# Designing a minibinder against a halobacterial CBS domain protein

This site on a CBS domain containing protein from Halobacteria poses a problem of mixed chemistry. Its helices display hydrophobic side chains with charged groups close by, and a binder must cover the former without stranding the latter away from water.

Target sequence: MPVGTLAVDAVTARKNTPLPELVELMRTEDLGALVIVEADKPVGIVTDRDIAMAMADFQDLEAVTAKQVMSADPVTIHQDATACDLPATMAEGHVRRIPVVDDTGDLVGIATLDDVVATVGRMLEDIATVIESQSPEYEPTE

Starting binder, 64 residues with two helices: MKRRSSVSSRRLISALEHMIKLLRESMSIFERYGDDDGSDSTYRRLKRLYKKAKRLLRRARRRA

The two are predicted to dock like this:
């Protein structure tokens, strides 16, 4: 199963996006993270935790931009990578959100552990339905 | 009893094996890094899916 199957659309902003706009975007999209892009390539990630820390650290929040609060140069994963590489990459990078990229390094989406839960859950329900349709009678394994 | 679905069964078994590996590796993030910060709901959901996938794999293998 390729990582691209687990990825969801990422909401993006640019490095020069002011902090208040980042906050509004997170509120409007109901998201905890934004991918910062430059020429369609992920250059950073901003989380709601990053914004909370920035609010404590900066006095003039309207002058603060994504570049100043983002985690720069995020670990990424290719959309064709094996899905089992995703948790290993998360563990090594100490992250729970990873930008997914194509062959040119352009952003395709974002992958999280919650997306693994949602996607695998749906696939297991589909598989259960297929197994039942192929079996004349379900035989318990108790 | 028909054997014509054996190709389909092999694909289901392979899919289940890949998902089990993915779920196992995902659970290990919480175990390896001592995640005591209240993320248990994600770990619990992963564990529940892992058990379900293993049950479905056993059922699929009995049909193969």
């Amino acid at each position: 199963m390729p990582v691209g199957t687990l990825a969801v659309d990422a909401v993006t902003a640019r490095k020069n996006t002011p902090l208040p706009e980042l906050v509004e975007l997170m509120r409007t999209e109901d998201l905890g993270a934004l991918v910062i892009v430059e020429a369609d390539k992920p250059v950073g990630i901003v989380t709601d935790r990053d914004i909370a820390m920035a609010m404590a650290d900066f006095q003039d929040l309207e002058a603060v931009t994504a570049k100043q609060v983002m985690s720069a140069d995020p670990v990424t994963i290719h959309q064709d990578a094996t899905a089992c590489d995703l948790p290993a990459t998360m563990a090594e990078g100490h992250v729970r959100r990873i930008p997914v990229v194509d062959d040119t390094g352009d952003l395709v989406g974002i992958a999280t552990l919650d997306d693994v839960v949602a996607t695998v859950g749906r696939m297991l329900e589909d598989i259960a339905t297929v197994i039942e349709s192929q079996s004349p009678e379900y035989e318990p394994t108790e | 009893m028909k054997r014509r679905s054996s190709v389909s069964s092999r694909r289901l078994i392979s899919a289940l094996e890949h998902m089990i590996k993915l779920l196992r590796e995902s659970m290990s993030i919480f175990e390896r890094y001592g995640d005591d910060d209240g993320s248990d709901s994600t770990y619990r959901r992963l564990k529940r899916l892992y058990k379900k996938a293993k049950r479905l794999l056993r059922r699929a293998r009995r049909r193969a």

All structures and outcomes here are computed, and none comes from measurement. Each round edits the best design so far, and only improvements are carried forward.

## Round 1: K21T+A53V

Binder Lys21, in helix 1, rests on target Cys84, and binder Ala53, in helix 2, on target Leu124. All told, the variant is predicted to bind far more weakly. No reliable bound arrangement emerges. Branched valine may crowd Leu124, though either replacement could be responsible.

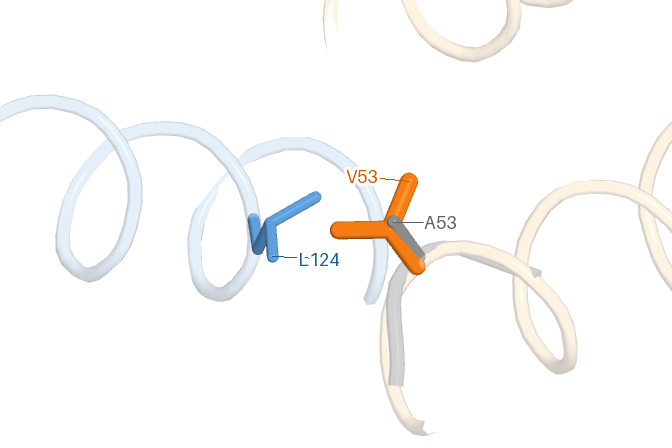
A53V overlaid on the earlier pose beside target Leu124, with the old side chain gray, the new one orange and the target blue. The close-ups each come from a single predicted structure, whose polar contacts are dashed; some don't hold up in repeat predictions, and the text doesn't count them.

## Round 2: H18Y+K21R

In helix 1, binder His18 grazes target Cys84, while binder Lys21 lies against it. Compared with the best design so far, predicted binding is equivalent. Arginine keeps lysine's contact, and tyrosine hydrogen-bonds to the backbone of target Met1, Ala83 and Cys84. Packing lost at target Val130 and Ser135 may offset these gains.

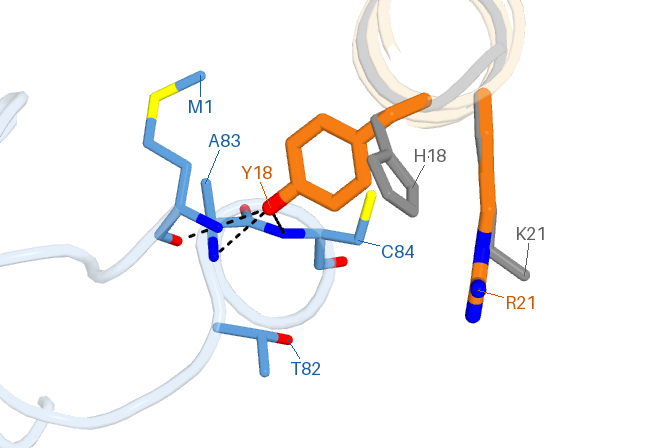
H18Y+K21R near target Met1, Ala83 and Cys84.

## Round 3: L12F+A60E

Binder Leu12 meets target Ile127 and Val130, and binder Ala60 skims target Ile131. With these replacements, engagement is expected to be severely impaired. The binder cannot be placed confidently. Phenylalanine may be too bulky, or glutamate's charge unwelcome beside isoleucine.

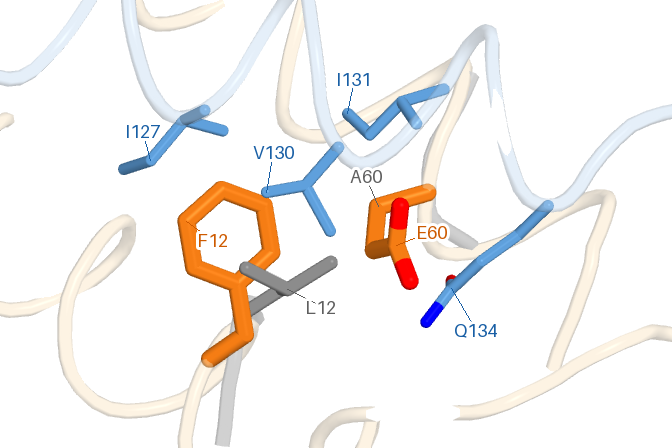
L12F+A60E overlaid on the earlier pose near target Ile127, Val130 and Ile131.

## Round 4: L12M+L23N

Along helix 1, binder Leu12 covers target Ile127 and Val130, and binder Leu23 covers target Val120. Predicted affinity is sharply down. No dependable complex results. Burying asparagine's polar amide is a plausible cost, but methionine's effect cannot be separated from it.

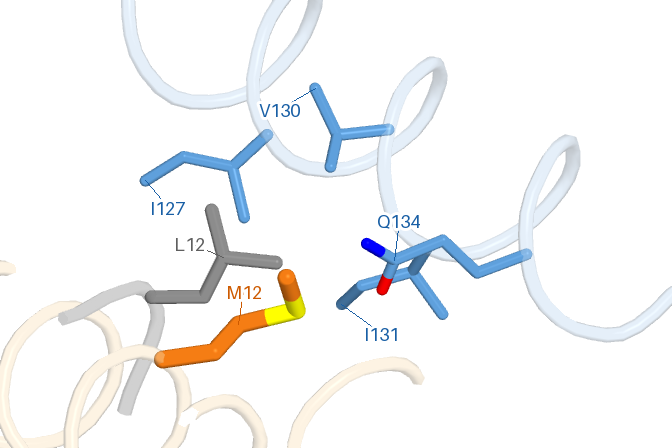
L12M near target Ile127, Val130 and Ile131.

## Round 5: M19K+D35E

Binder Met19 nestles among target Val120, Met123 and Leu124, while Asp35 in the binder's loop forms a salt bridge with target Arg96. All told, the variant is predicted to bind more weakly. Lysine loses Leu124, and glutamate finds no lasting partner. Both the charge in a hydrophobic patch and the broken bridge could contribute.

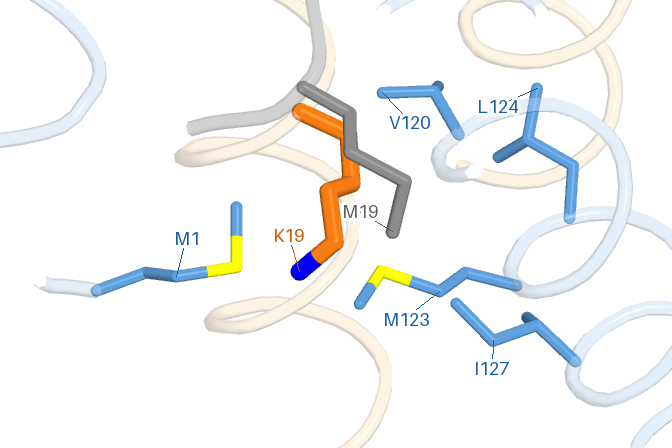
M19K among target Val120, Met123 and Leu124.

## Round 6: K21L+T42F

Binder Lys21 contacts target Cys84. In helix 2, binder Thr42 touches target Leu113 and hydrogen-bonds to target Asp114. Against the best design so far, computed binding is far worse. Leucine retains Cys84, but phenylalanine merely leans on Asp114. Trading a hydroxyl for a nonpolar ring beside a carboxylate is the likelier problem.

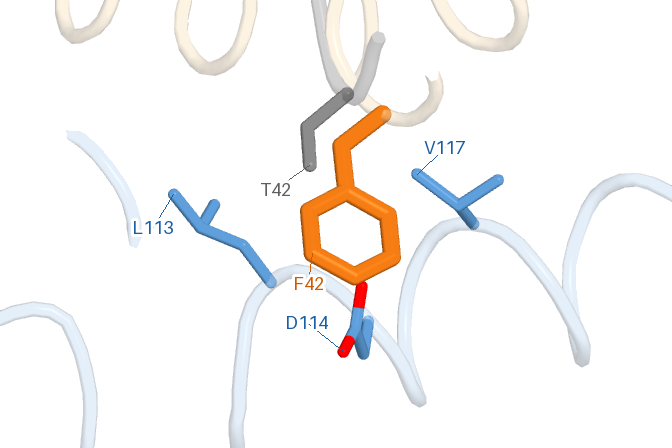
T42F beside target Leu113, Asp114 and Val117.

## Round 7: I29M+R32F

Late in helix 1, binder Ile29 touches target Pro87, Met90 and Leu113, and binder Arg32 brushes target Ala91. If the binder takes on this pair, engagement is expected to be preserved. Methionine exchanges Pro87 for Ala91, perhaps an even hydrophobic trade, and phenylalanine makes no consistent contact.

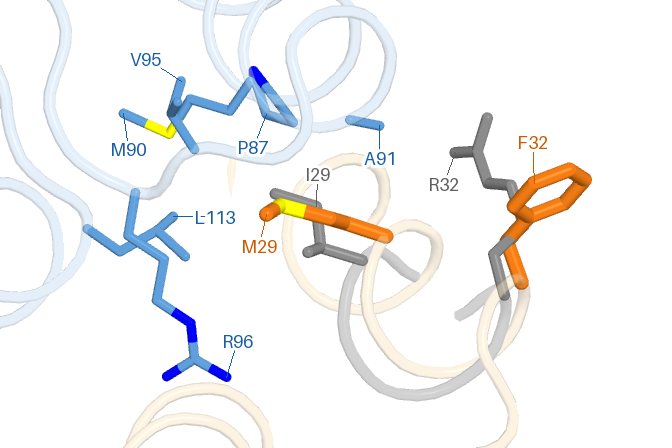
I29M+R32F near target Pro87, Met90, Ala91 and Leu113.

## Round 8: D35F+A60K

Binder Asp35 pairs with target Arg96, and binder Ala60 just reaches target Ile131. Modelled affinity falls steeply. Lysine gains packing against Ile131 and a hydrogen bond to target Gln134, but phenylalanine hardly meets Arg96, and binder Leu22 loses target Pro87 and Val116. The lost salt bridge and packing probably outweigh the gains.

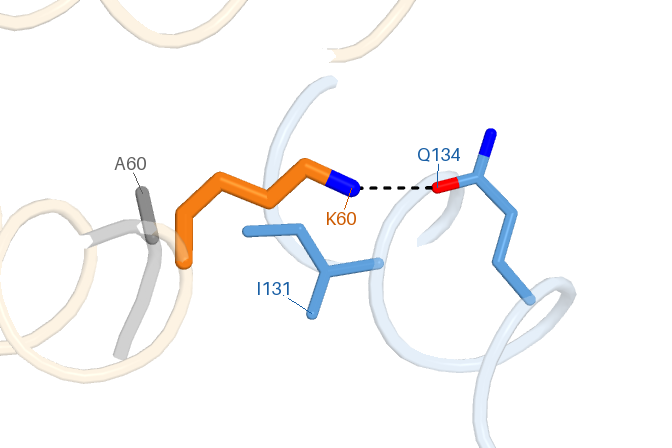
A60K beside target Ile131 and Gln134.

## Round 9: I29A+R32A

Binder Ile29 sits against target Pro87, Met90 and Leu113, with binder Arg32 at the edge of target Ala91. All told, the variant is predicted to bind more strongly, and it becomes the best design so far. Binder Ala29 keeps only Pro87, Ala32 has no stable contact, and binder Glu25 now reaches target Cys84. Less bulk may let the helix settle better, though neither replacement is tested alone.

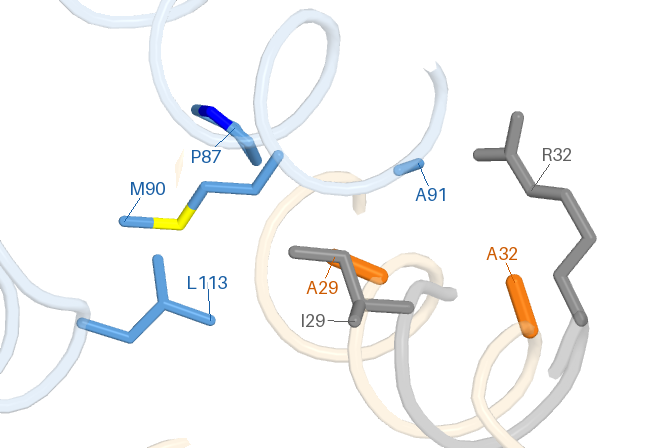
I29A+R32A near target Pro87, Met90, Ala91 and Leu113.

## Round 10: F30Y+A53I

Binder Phe30 abuts target Leu113, and binder Ala53 faces target Leu124. Set against the best design so far, predicted binding is much worse. No trustworthy pose is found. As in round 1, a branched residue may overfill position 53, although tyrosine's hydroxyl could also be costly to bury.

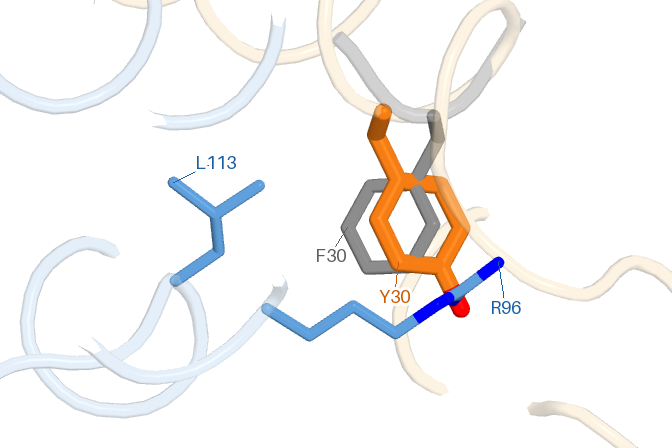
F30Y overlaid on the earlier pose near target Arg96 and Leu113.

## Round 11: L16I+K52L

Binder Leu16 touches target Ile127. Binder Lys52 lies along target Leu124 and forms a salt bridge with target Glu125. With this pair, engagement is expected to be impaired. Both hydrophobic contacts survive, but the bridge disappears, as does a hydrogen bond from binder Arg63 to target Ser135. These polar losses may explain the decline.

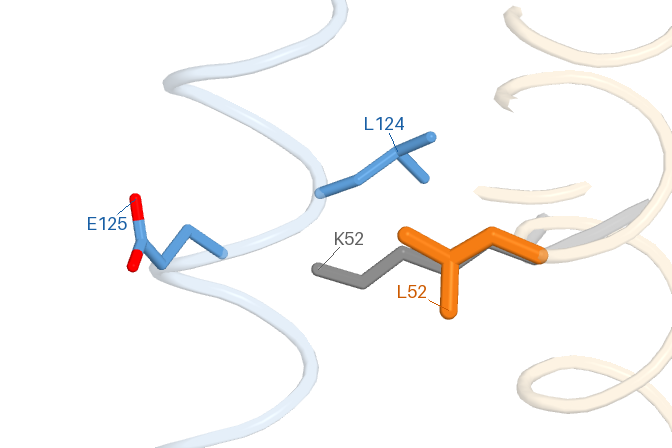
K52L beside target Leu124 and Glu125.

## Round 12: E25L+F30L

In helix 1, binder Glu25 contacts target Cys84, and binder Phe30 contacts target Leu113. Predicted affinity is up, and both replacements are carried forward. Binder Leu25 spans target Cys84 and Pro87, while binder Leu30 retains Leu113. Leucine plausibly suits the nonpolar cysteine and proline better than glutamate does, though the smaller residue at position 30 may also help.

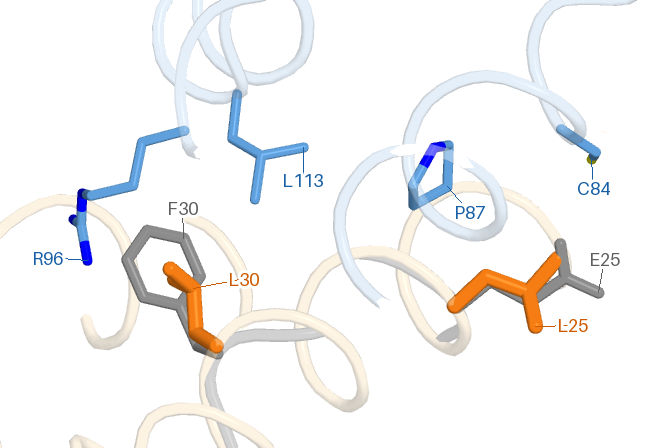
E25L+F30L near target Cys84, Pro87 and Leu113.

## Round 13: L22I+Y33N

Binder Leu22 fits among target Ala83, Cys84, Pro87 and Val116. Binder Tyr33 now lies along the target's His94, Val95 and Arg96, hydrogen-bonding to this loop's backbone. All told, the variant is predicted to bind more weakly. Isoleucine keeps only Ala83, and asparagine only a hydrogen bond to His94. Altered branching and shorter reach may each loosen the fit.

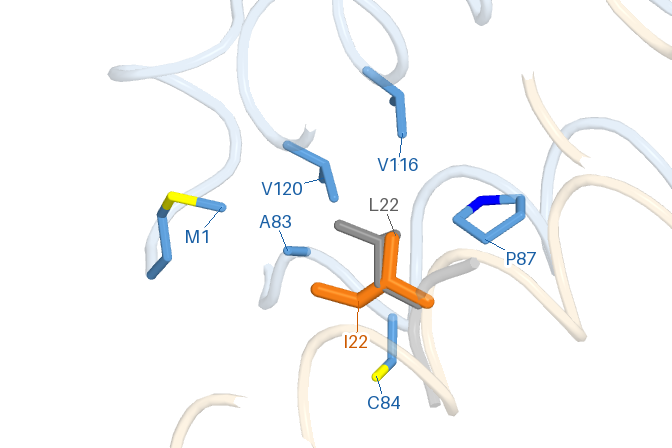
L22I among target Ala83, Cys84, Pro87 and Val116.

## Round 14: L30F+Y33R

Binder Leu30 meets target Leu113, and binder Tyr33 holds the target loop from His94 to Arg96. Relative to the best design so far, computed binding is worse. Phenylalanine keeps Leu113, while arginine loses the backbone hydrogen bonds and brings positive charge close to Arg96. Repulsion is a likely cost, and restoring phenylalanine may add to it.

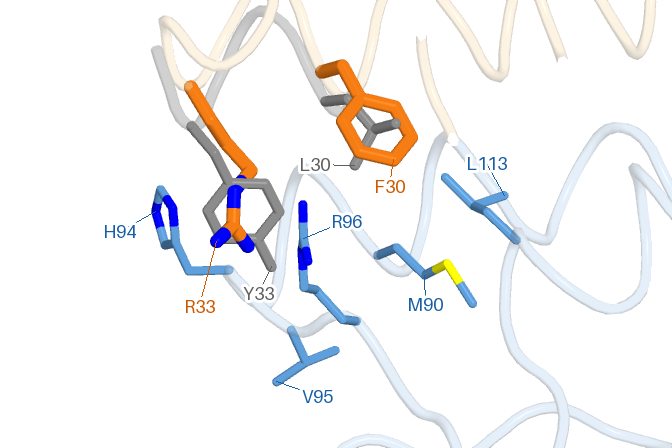
L30F+Y33R near target His94, Val95, Arg96 and Leu113.

## Round 15: R3N+R59E

Binder Arg3 has no regular target contact, while binder Arg59, late in helix 2, rests on target Ile131. If the binder takes on both replacements, engagement is expected to be about the same. Glutamate scarcely reaches Ile131, but binder Arg63 now packs there and hydrogen-bonds to its backbone, possibly compensating.

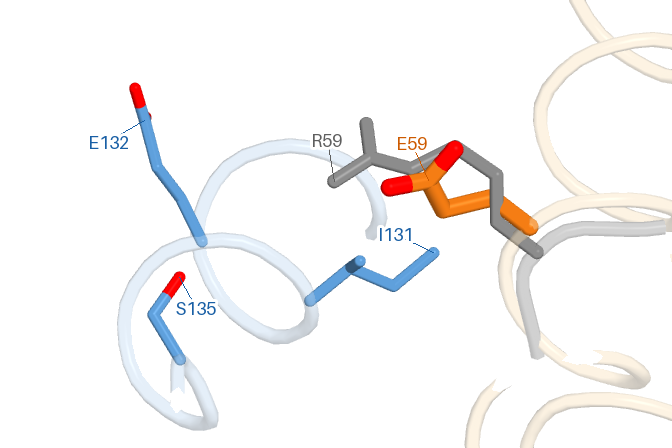
R59E near target Ile131, Glu132 and Ser135.

## Round 16: H18E+R59E

Binder His18 lightly contacts target Cys84, and binder Arg59 leans on target Ile131. Predicted affinity is essentially flat. Binder Glu18 hydrogen-bonds to the backbone of target Met1, and binder Arg63 again takes over at Ile131, but binder Leu49 loses target Val120. These shifts may cancel.

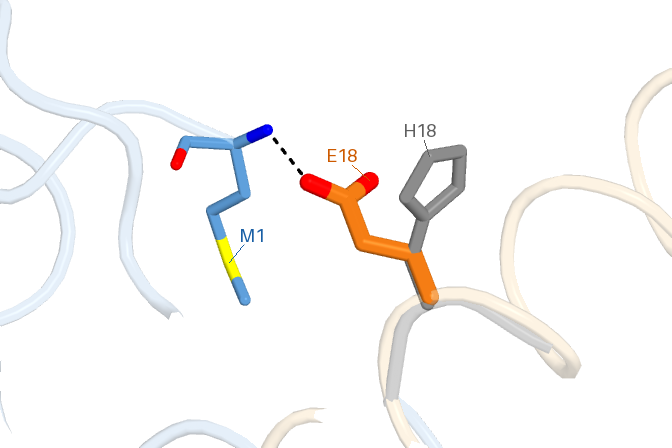
H18E beside target Met1.

## The resulting design

The overall best design comes from round 12 and carries E25L+I29A+F30L+R32A. It is predicted to bind better than the starting design, with a confidently modelled interface.

Final sequence: MKRRSSVSSRRLISALEHMIKLLRLSMSALEAYGDDDGSDSTYRRLKRLYKKAKRLLRRARRRA

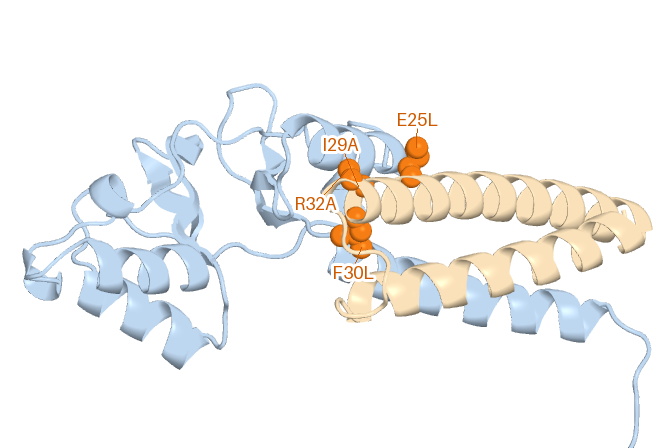
The final complex, with the target pale blue, the binder pale orange and side chains that differ from the start as orange spheres.

## What this target wants

The predictions favor a continuous hydrophobic face. Binder Leu12, Leu16, Met19, Leu23, Leu46, Leu49 and Leu56 cover the target helix from Val117 to Ile131. Binder Leu22 and Leu25 cover target Cys84 and Pro87, and binder Leu30 meets target Leu113. Alanine is favored at binder positions 29, 32 and 53.

Polar groups appear to need matched partners: binder Tyr33 with the target loop backbone, binder Thr42 with target Asp114, binder Lys52 with target Glu125, and a binder loop aspartate (Asp40 in the final design) with target Arg96. Binder positions 3, 18 and 59 seem tolerant.

Because replacements come in pairs, lessons about single positions remain inferences. The predictions nonetheless argue against charged or polar residues at binder positions 19 and 23, branching next to the backbone at 22 and 53, a large ring at 42, and positive charge facing target Arg96.